Mutating a minibinder against a bacterial receiver domain protein

The target is the Cyclic-phosphate processing Receiver domain-containing protein from Bacteria.

Target sequence: MTYALFIDDERFPPEDGLSWKIARNARQVEAILTQFGPPGFISFDHDLGDDEPTGHDIAHKLVDGDIGALPGTGYEAGLPLHFRFTVHSQNPVGARNIEALLTRYLEFRKRQTSV

Starting binder sequence: QRRRRRISKRRLARLFLQELMEDAAENGADDMTQRLINTLQKALKRWAAAGEDAAEAEEEAEEEEEEEEEEQQ

In silico complex, binder last:
Amino acid sequence: MTYALFIDDERFPPEDGLSWKIARNARQVEAILTQFGPPGFISFDHDLGDDEPTGHDIAHKLVDGDIGALPGTGYEAGLPLHFRFTVHSQNPVGARNIEALLTRYLEFRKRQTSV
Amino acid sequence: QRRRRRISKRRLARLFLQELMEDAAENGADDMTQRLINTLQKALKRWAAAGEDAAEAEEEAEEEEEEEEEEQQ
């Protein structure tokens, strides 16, 4: 159906039977989105290297793309209807921020598409 | 069933902005919420200037027609 995206500058996804693609930074995230379309599942790290956008920055771009604020980018196709995520970051502030943003947005979006 | 609605991107953005601003008025806005509000306001203003609101209305009408078609069957 769709693929899972693991965003992490060093680590590898679990061996759980999902079709994982790995992005090491924000540039690779956008390249994968452009080439393969939006993933059905993302696992986020926060810290992706010095001077690199964080997983929280990427999560913001994903929301921005889903609402149509980023036309002409790899984010423009948005997120699938049943998109899900998890955060595997060991940075507790970063992990909380990613989870808060995406949970808030996805719960909001779900209310708008429910009958 | 095929009764699910497909909300337009612009309508979704307007509704999310409204929710964020209401929440900020009640609870204050942290930096994350303010960042989202700023992005949404810029996008909506740009779309209104470009006339993209008319395209959004057409998409919404198509979704309603699909719903009516199912009810008539």

All structures and effects are computed rather than measured, with each effect resting on how a structure prediction model rates the interface.

Round 1 applies I7V/F16L/D23N to the starting binder, which likely becomes far looser. Before the change, binder Phe16 in helix 1 lies against target Tyr105 and Phe108, binder Asp23 forms a salt bridge with target Arg104, and binder loop residue Ile7 grazes target Gln112 and Thr113. The variant cannot be placed reliably, so its contacts are unknown. Removing an aromatic ring and a charge together may be too costly.

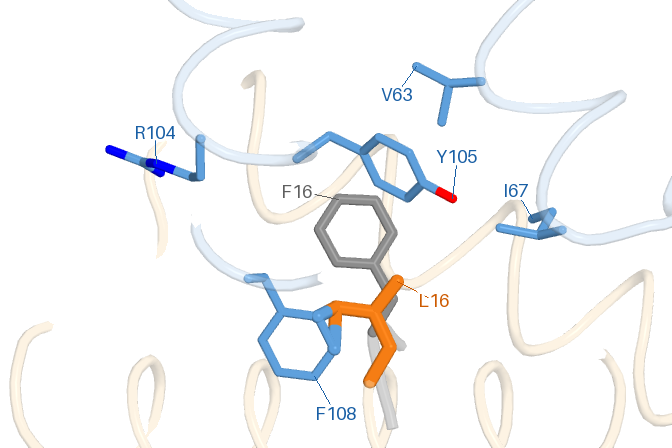
F16L beside target Tyr105 and Phe108, with the old side chain in gray, the new one in orange and target residues in blue. Only one of the repeated predictions is pictured each time, with dashes for its possible hydrogen bonds; the text counts only contacts that most of the models share.

Round 2 tries F16V/M32A/T39N, again on the starting sequence. Predicted affinity is sharply reduced, and no dependable binding geometry emerges. In the binder's helix 2, Met32 originally covers target His56, Ala100 and Leu101, while binder Thr39 meets target Asp64. Shortening both Phe16 and Met32 plausibly strips packing from both binder helices at once.

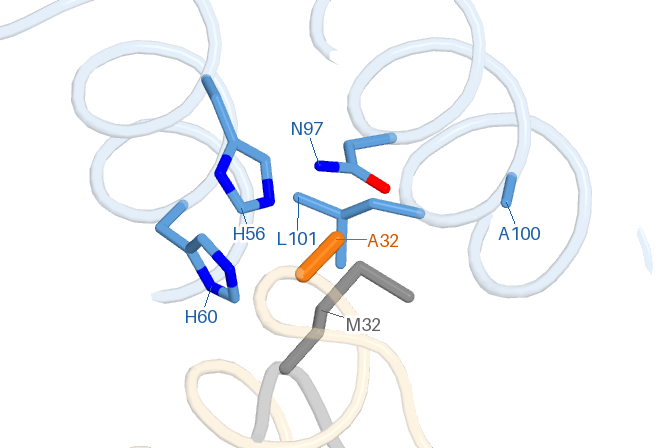
M32A near target His56, His60, Ala100 and Leu101.

Round 3 is D23E/L36V/L40G. If the binder takes on these mutations, its engagement will likely be impaired. In the parent sequence, helix 2 sets Leu36 against target His60 and Leu101, and Leu40 against target Ile67. The variant's placement is too uncertain to read. Valine and glycine offer less nonpolar surface and favor helices less than leucine, which may explain the loss, though the longer acid facing target Arg104 could also contribute.

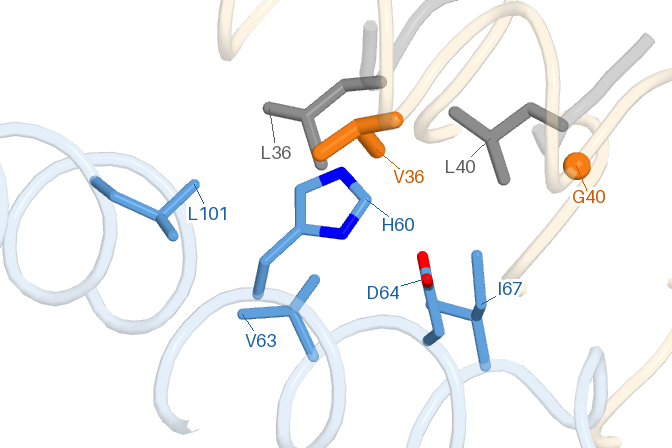
L36V and L40G near target His60, Ile67 and Leu101.

Round 4 makes the single mutation M32E, and the binder is likely far tighter than the parent sequence. Where methionine offered only packing, binder Glu32 hydrogen bonds to target His56 and His60 while resting against His60 and Leu101. Binder Arg46 also gains a hydrogen bond to the backbone of target Ala69. The histidine pair appears to suit a carboxylate, which can accept hydrogen bonds from both rings. M32E is carried forward.

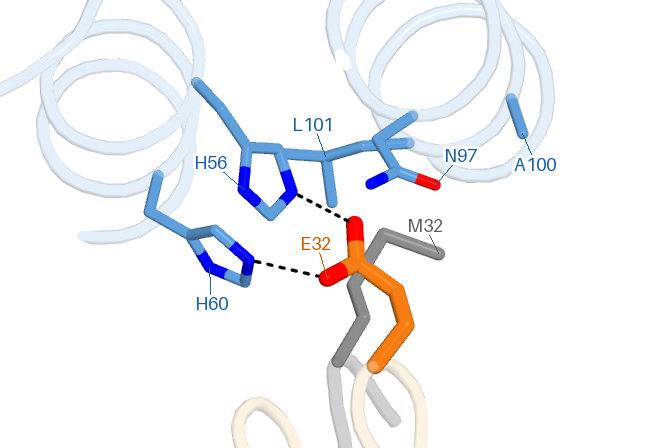
M32E near target His56, His60 and Leu101.

Round 5 adds F16Y/A43L to the new parent sequence. Predicted affinity is reduced. Binder Tyr16 keeps the contacts with target Tyr105 and Phe108, and binder Leu43 in helix 2 spreads over target Ile67, Gly68 and Ala69, where alanine met only Ala69. However, binder Arg35 loses its salt bridge to target Asp57, binder Thr39 its packing with target Asp64, and binder Arg46 its new hydrogen bond. The bulkier leucine may lever helix 2 outward, although the tyrosine's role is not separated.

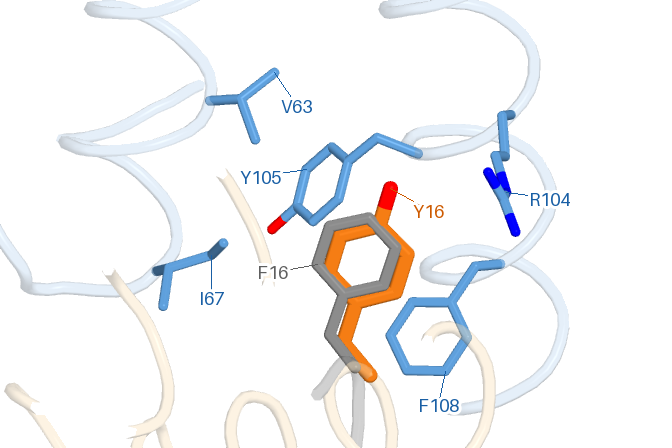
F16Y near target Ile67, Tyr105 and Phe108.

Round 6 is L40A/W47F, both in helix 2. With this pair, engagement will likely be enhanced. Binder Ala40 only brushes target Ile67, which leucine had leaned on, and binder Phe47 sits on target Gly68 as tryptophan did. In the binder's helix 1, Leu12 and Phe16 pick up packing with target Ile67, though Leu12 leaves target Gln112, and binder Lys9 gains a hydrogen bond to the backbone of target Gly65. Trimming helix 2 may let helix 1 settle closer. Both mutations join the parent sequence, with neither credited alone.

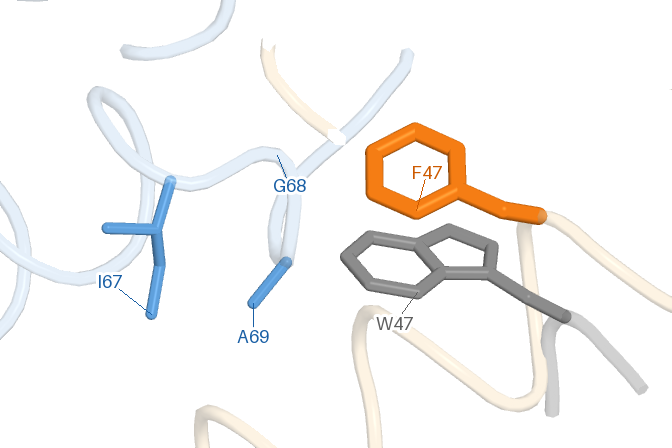
W47F near target Ile67, Gly68 and Ala69.

Round 7 tests R3H, and the binder is likely on par with the parent sequence. Arg3, in the binder's N-terminal loop, just skims target Ser114 and Val115, and histidine finds no lasting partner. Binder Glu19 loses its packing with target Phe108 at no evident cost. Position 3 seems peripheral, and the mutation is not kept.

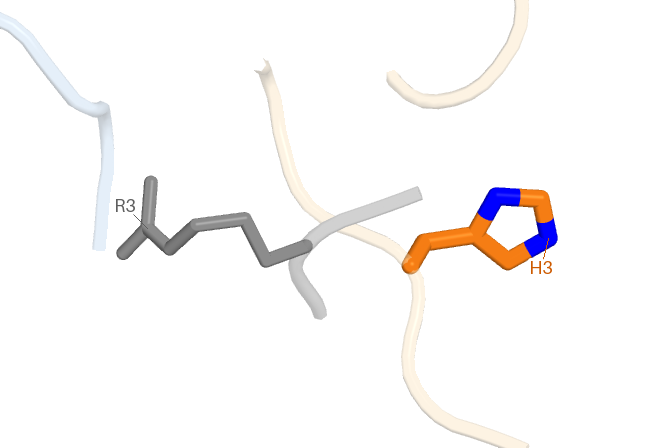
R3H, with the old binder laid onto the new pose and no target residue close enough to draw.

Round 8 combines L12F/R35G/F47D. Modelled affinity is greatly reduced. Binder Phe12 keeps leucine's contacts with target Ile67, Phe108 and Arg109 and adds Tyr105 and Gln112. In the binder's helix 2, however, Gly35 cannot form the salt bridge to target Asp57, Asp47 lets go of target Gly68, and Glu32 loses its hydrogen bond to target His60. These losses probably dominate, so the value of a ring at position 12 stays unresolved.

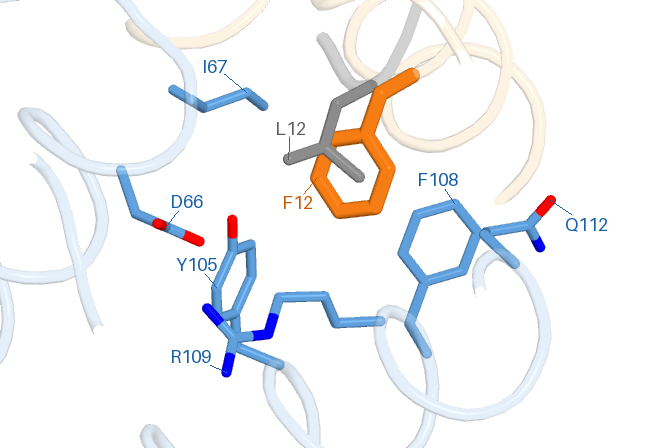
L12F among target Ile67, Tyr105, Phe108, Arg109 and Gln112.

Round 9 is L12P/E19S, both in helix 1. If the binder takes them on, its engagement will likely be severely impaired. Binder Leu12 had nestled among target Ile67, Phe108 and Arg109, and binder Glu19 had touched Phe108 while pairing with target Arg111. Both replacements are left with only a glancing contact to Phe108. Proline also lacks the backbone NH that a helix uses, so distortion may compound the lost packing and salt bridge.

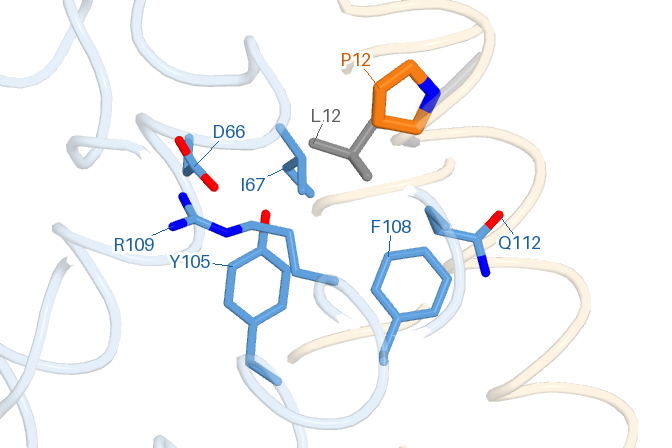
L12P near target Ile67, Phe108 and Arg109.

Round 10 introduces Q18R/D31E, and binding is likely about level with the parent sequence. Neither position 18 in the binder's helix 1 nor position 31 in helix 2 holds a persistent target contact before or after, which presumably explains the tolerance. The parent sequence stays as it is.

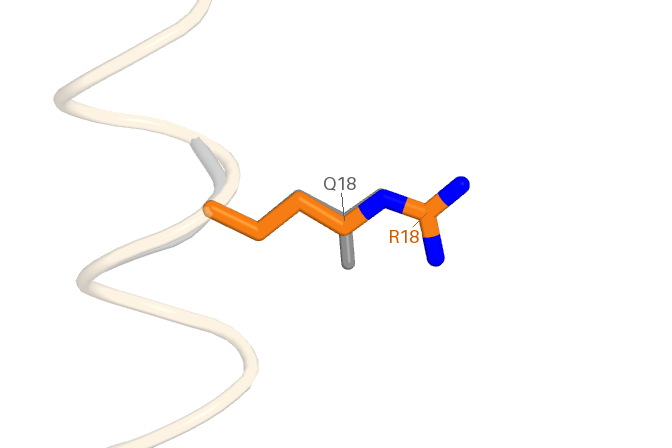
Q18R, with no target residue near enough to be shown.

Round 11 pairs R3N/T33W. Predicted affinity is strongly reduced. Binder Thr33 in helix 2 hydrogen bonds to target Arg104, whereas tryptophan merely lies against it. Binder Asn3 drops the faint contact with the target's tail, and binder Leu12 adds one with target Asp66. Since round 7 gave up that tail contact harmlessly, trading a small polar group for a bulky ring at position 33 is the likelier cause, though it is not tested alone.

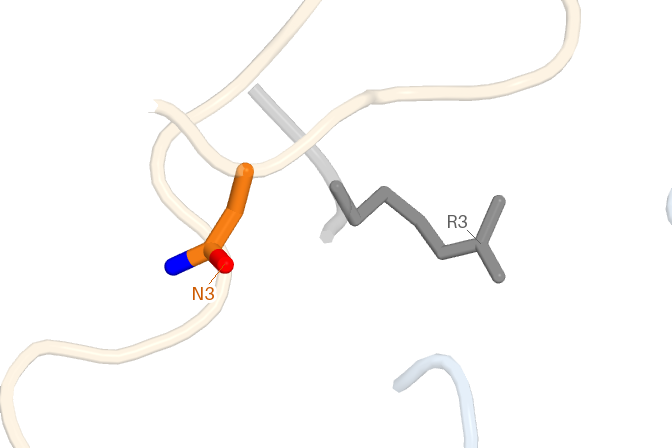
R3N, with the old binder superimposed on the new pose and no target residue within drawing range.

Round 12 is L20W/T33E/A43N. With these mutations, engagement will likely be heavily impaired, and the model settles on no trustworthy arrangement. In the parent sequence, Leu20 of helix 1 grazes target Arg104, binder Thr33 hydrogen bonds to it, and binder Ala43 fits against target Ala69. Every replacement is larger, so crowding is a reasonable guess, but there are no new contacts to confirm it.

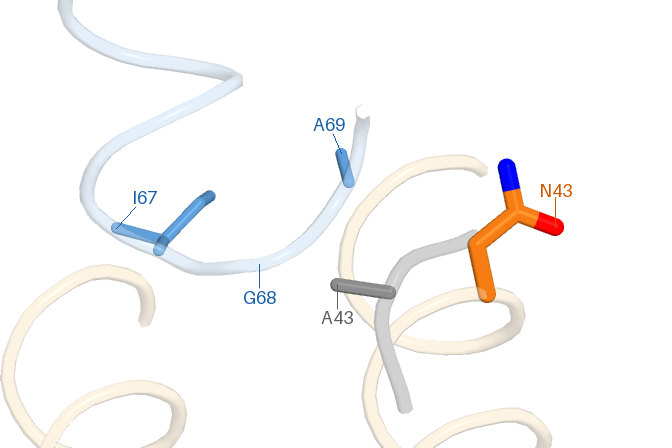
A43N near target Ile67, Gly68 and Ala69, with the variant laid onto the earlier design's pose.

Round 13 tries R3H/K9W/D23Y, and the binder is likely looser than the parent sequence. Binder Lys9 in helix 1 hydrogen bonds to the backbone of target Gly65 and Asp66 and contacts Gly68, whereas tryptophan only skims target Asp66, Ile67 and Glu76. Binder Tyr23 gives up the salt bridge to target Arg104. New packing of binder His3 with target Leu81, and of binder Leu12 with target Gln112, apparently cannot make up for these polar links.

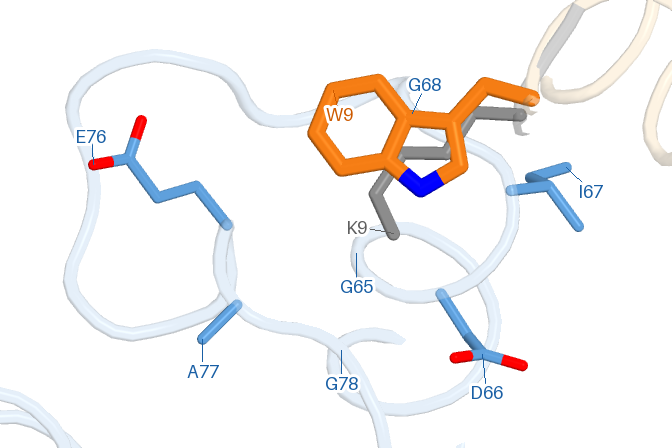
K9W near target Gly65, Asp66, Ile67 and Glu76.

Round 14 makes F16V by itself. Computed affinity is reduced by a wide margin. Binder Phe16 spans target Ile67, Tyr105 and Phe108, while valine reaches only Phe108. The effect spreads along helix 1, as binder Leu12 loses target Ile67 and Phe108, and binder Leu15 loses Phe108 too. Binder Arg35 and Thr39 gain contacts with target His60 and Ile67, respectively, without making up the difference. The ring appears to organize the whole hydrophobic cluster, which also fits rounds 1 and 2.

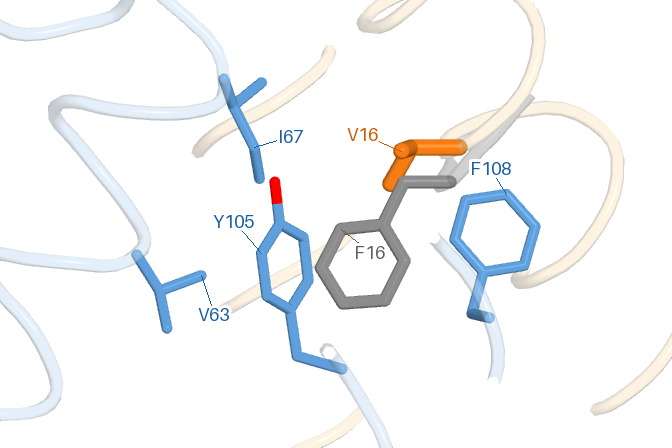
F16V near target Val63, Ile67, Tyr105 and Phe108.

Round 15 is R3H/D23Q/T39R. If the binder takes on this set, its engagement will likely be preserved. Binder Gln23 replaces the salt bridge to target Arg104 with a hydrogen bond, while binder Arg39 replaces the hydrogen bond to target Asp64 with a salt bridge. Binder His3 has no stable partner, and binder Lys9 and Leu12 add contacts with target Glu76 and Asp66, respectively. Both polar sites may accept alternative partners, or a gain may offset a loss. The set is not carried forward.

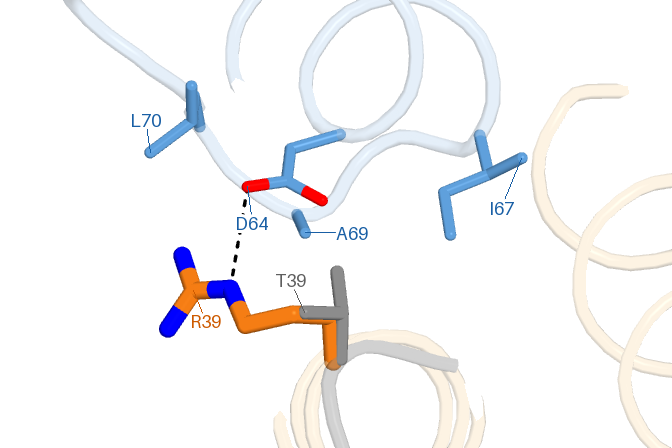
T39R near target Asp64, Ile67, Ala69 and Leu70.

Round 16 applies K9N/F16V, and the binder is likely much looser than the parent sequence. No reliable complex is modelled. F16V alone was already predicted to be very damaging, so the share due to K9N is unclear, although asparagine is probably too short to reproduce lysine's hydrogen bonds to the backbone of target Gly65 and Asp66.

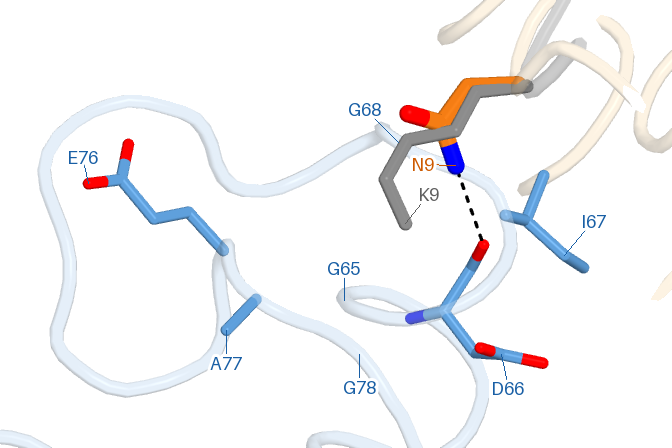
K9N near target Gly65, Asp66 and Gly68.

Round 17 brings in A25I/T39S/R46I. Predicted affinity is improved. Binder Ser39 keeps the hydrogen bond to target Asp64 without threonine's packing. Binder Arg46, which in this parent sequence rests only on target Pro71, becomes an isoleucine covering both Ala69 and Pro71. Nearby, binder Lys42 gains packing and a backbone hydrogen bond with target Ala69, and binder Ala43 reaches target Ile67. Position 25 in helix 1 makes no stable contact in either form. A closer fit of helix 2 along the target loop is a plausible reason, though no mutation is isolated. All three are kept.

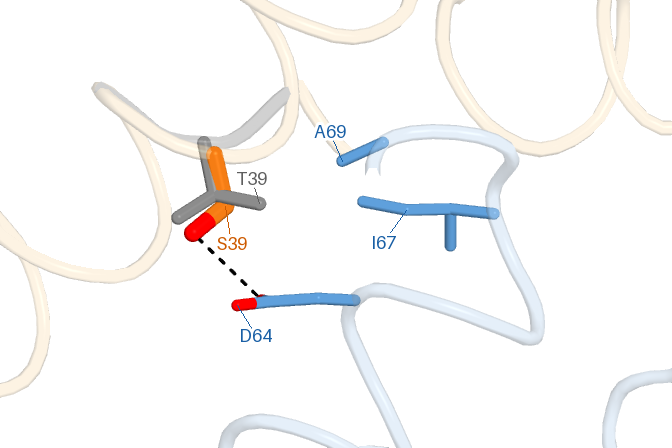
T39S near target Asp64, Ile67 and Ala69.

The best design overall carries A25I/M32E/T39S/L40A/R46I/W47F. It is predicted to bind far more tightly than the starting binder, and its interface is modelled with confidence.

Final binder sequence: QRRRRRISKRRLARLFLQELMEDAIENGADDETQRLINSAQKALKIFAAAGEDAAEAEEEAEEEEEEEEEEQQ

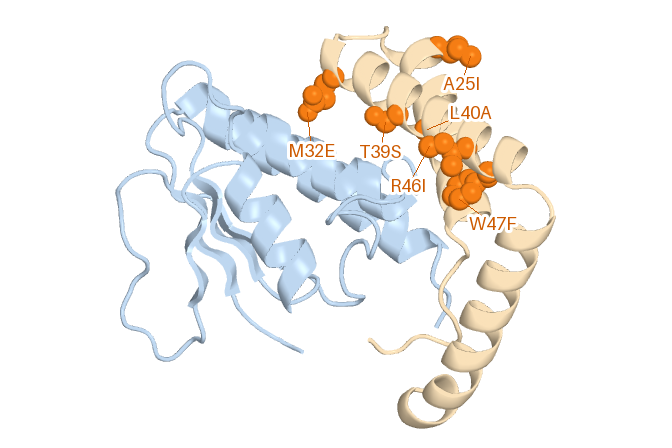
The whole final complex, with the target in pale blue, the binder in pale orange and side chains that differ from the start as orange spheres.

The predictions favor a binder whose helix 1 covers target Ile67, Tyr105 and Phe108 with a hydrophobic cluster, built on phenylalanine at position 16 and leucines at 12 and 15. Polar residues flank it, with lysine at 9 for the backbone of target Gly65 and Asp66, glutamate at 19 for target Arg111, and aspartate at 23 for target Arg104. Glutamine at 23 is tolerated in a set that also has arginine at 39.

On the binder's helix 2, the clearest predicted preference is glutamate at 32, facing target His56 and His60. The favored design also has threonine at 33 for target Arg104, arginine at 35 for target Asp57, leucine at 36 against target His60 and Leu101, and a hydrogen bond donor at 39 for target Asp64. Along the target stretch from Ile67 to Pro71, it uses small residues at 40 and 43, lysine at 42 and nonpolar side chains at 46 and 47, although the evidence there comes from modelled contacts and combined mutations. Binder positions 3, 18 and 31 appear tolerant.

The predictions argue most directly against shrinking binder Phe16. With less certainty, because the mutations came in groups, they also disfavor proline or glycine in the contacting helices, larger residues at 33 or 43, an acid at 47, and aromatic rings in place of the polar side chains at 9 and 23.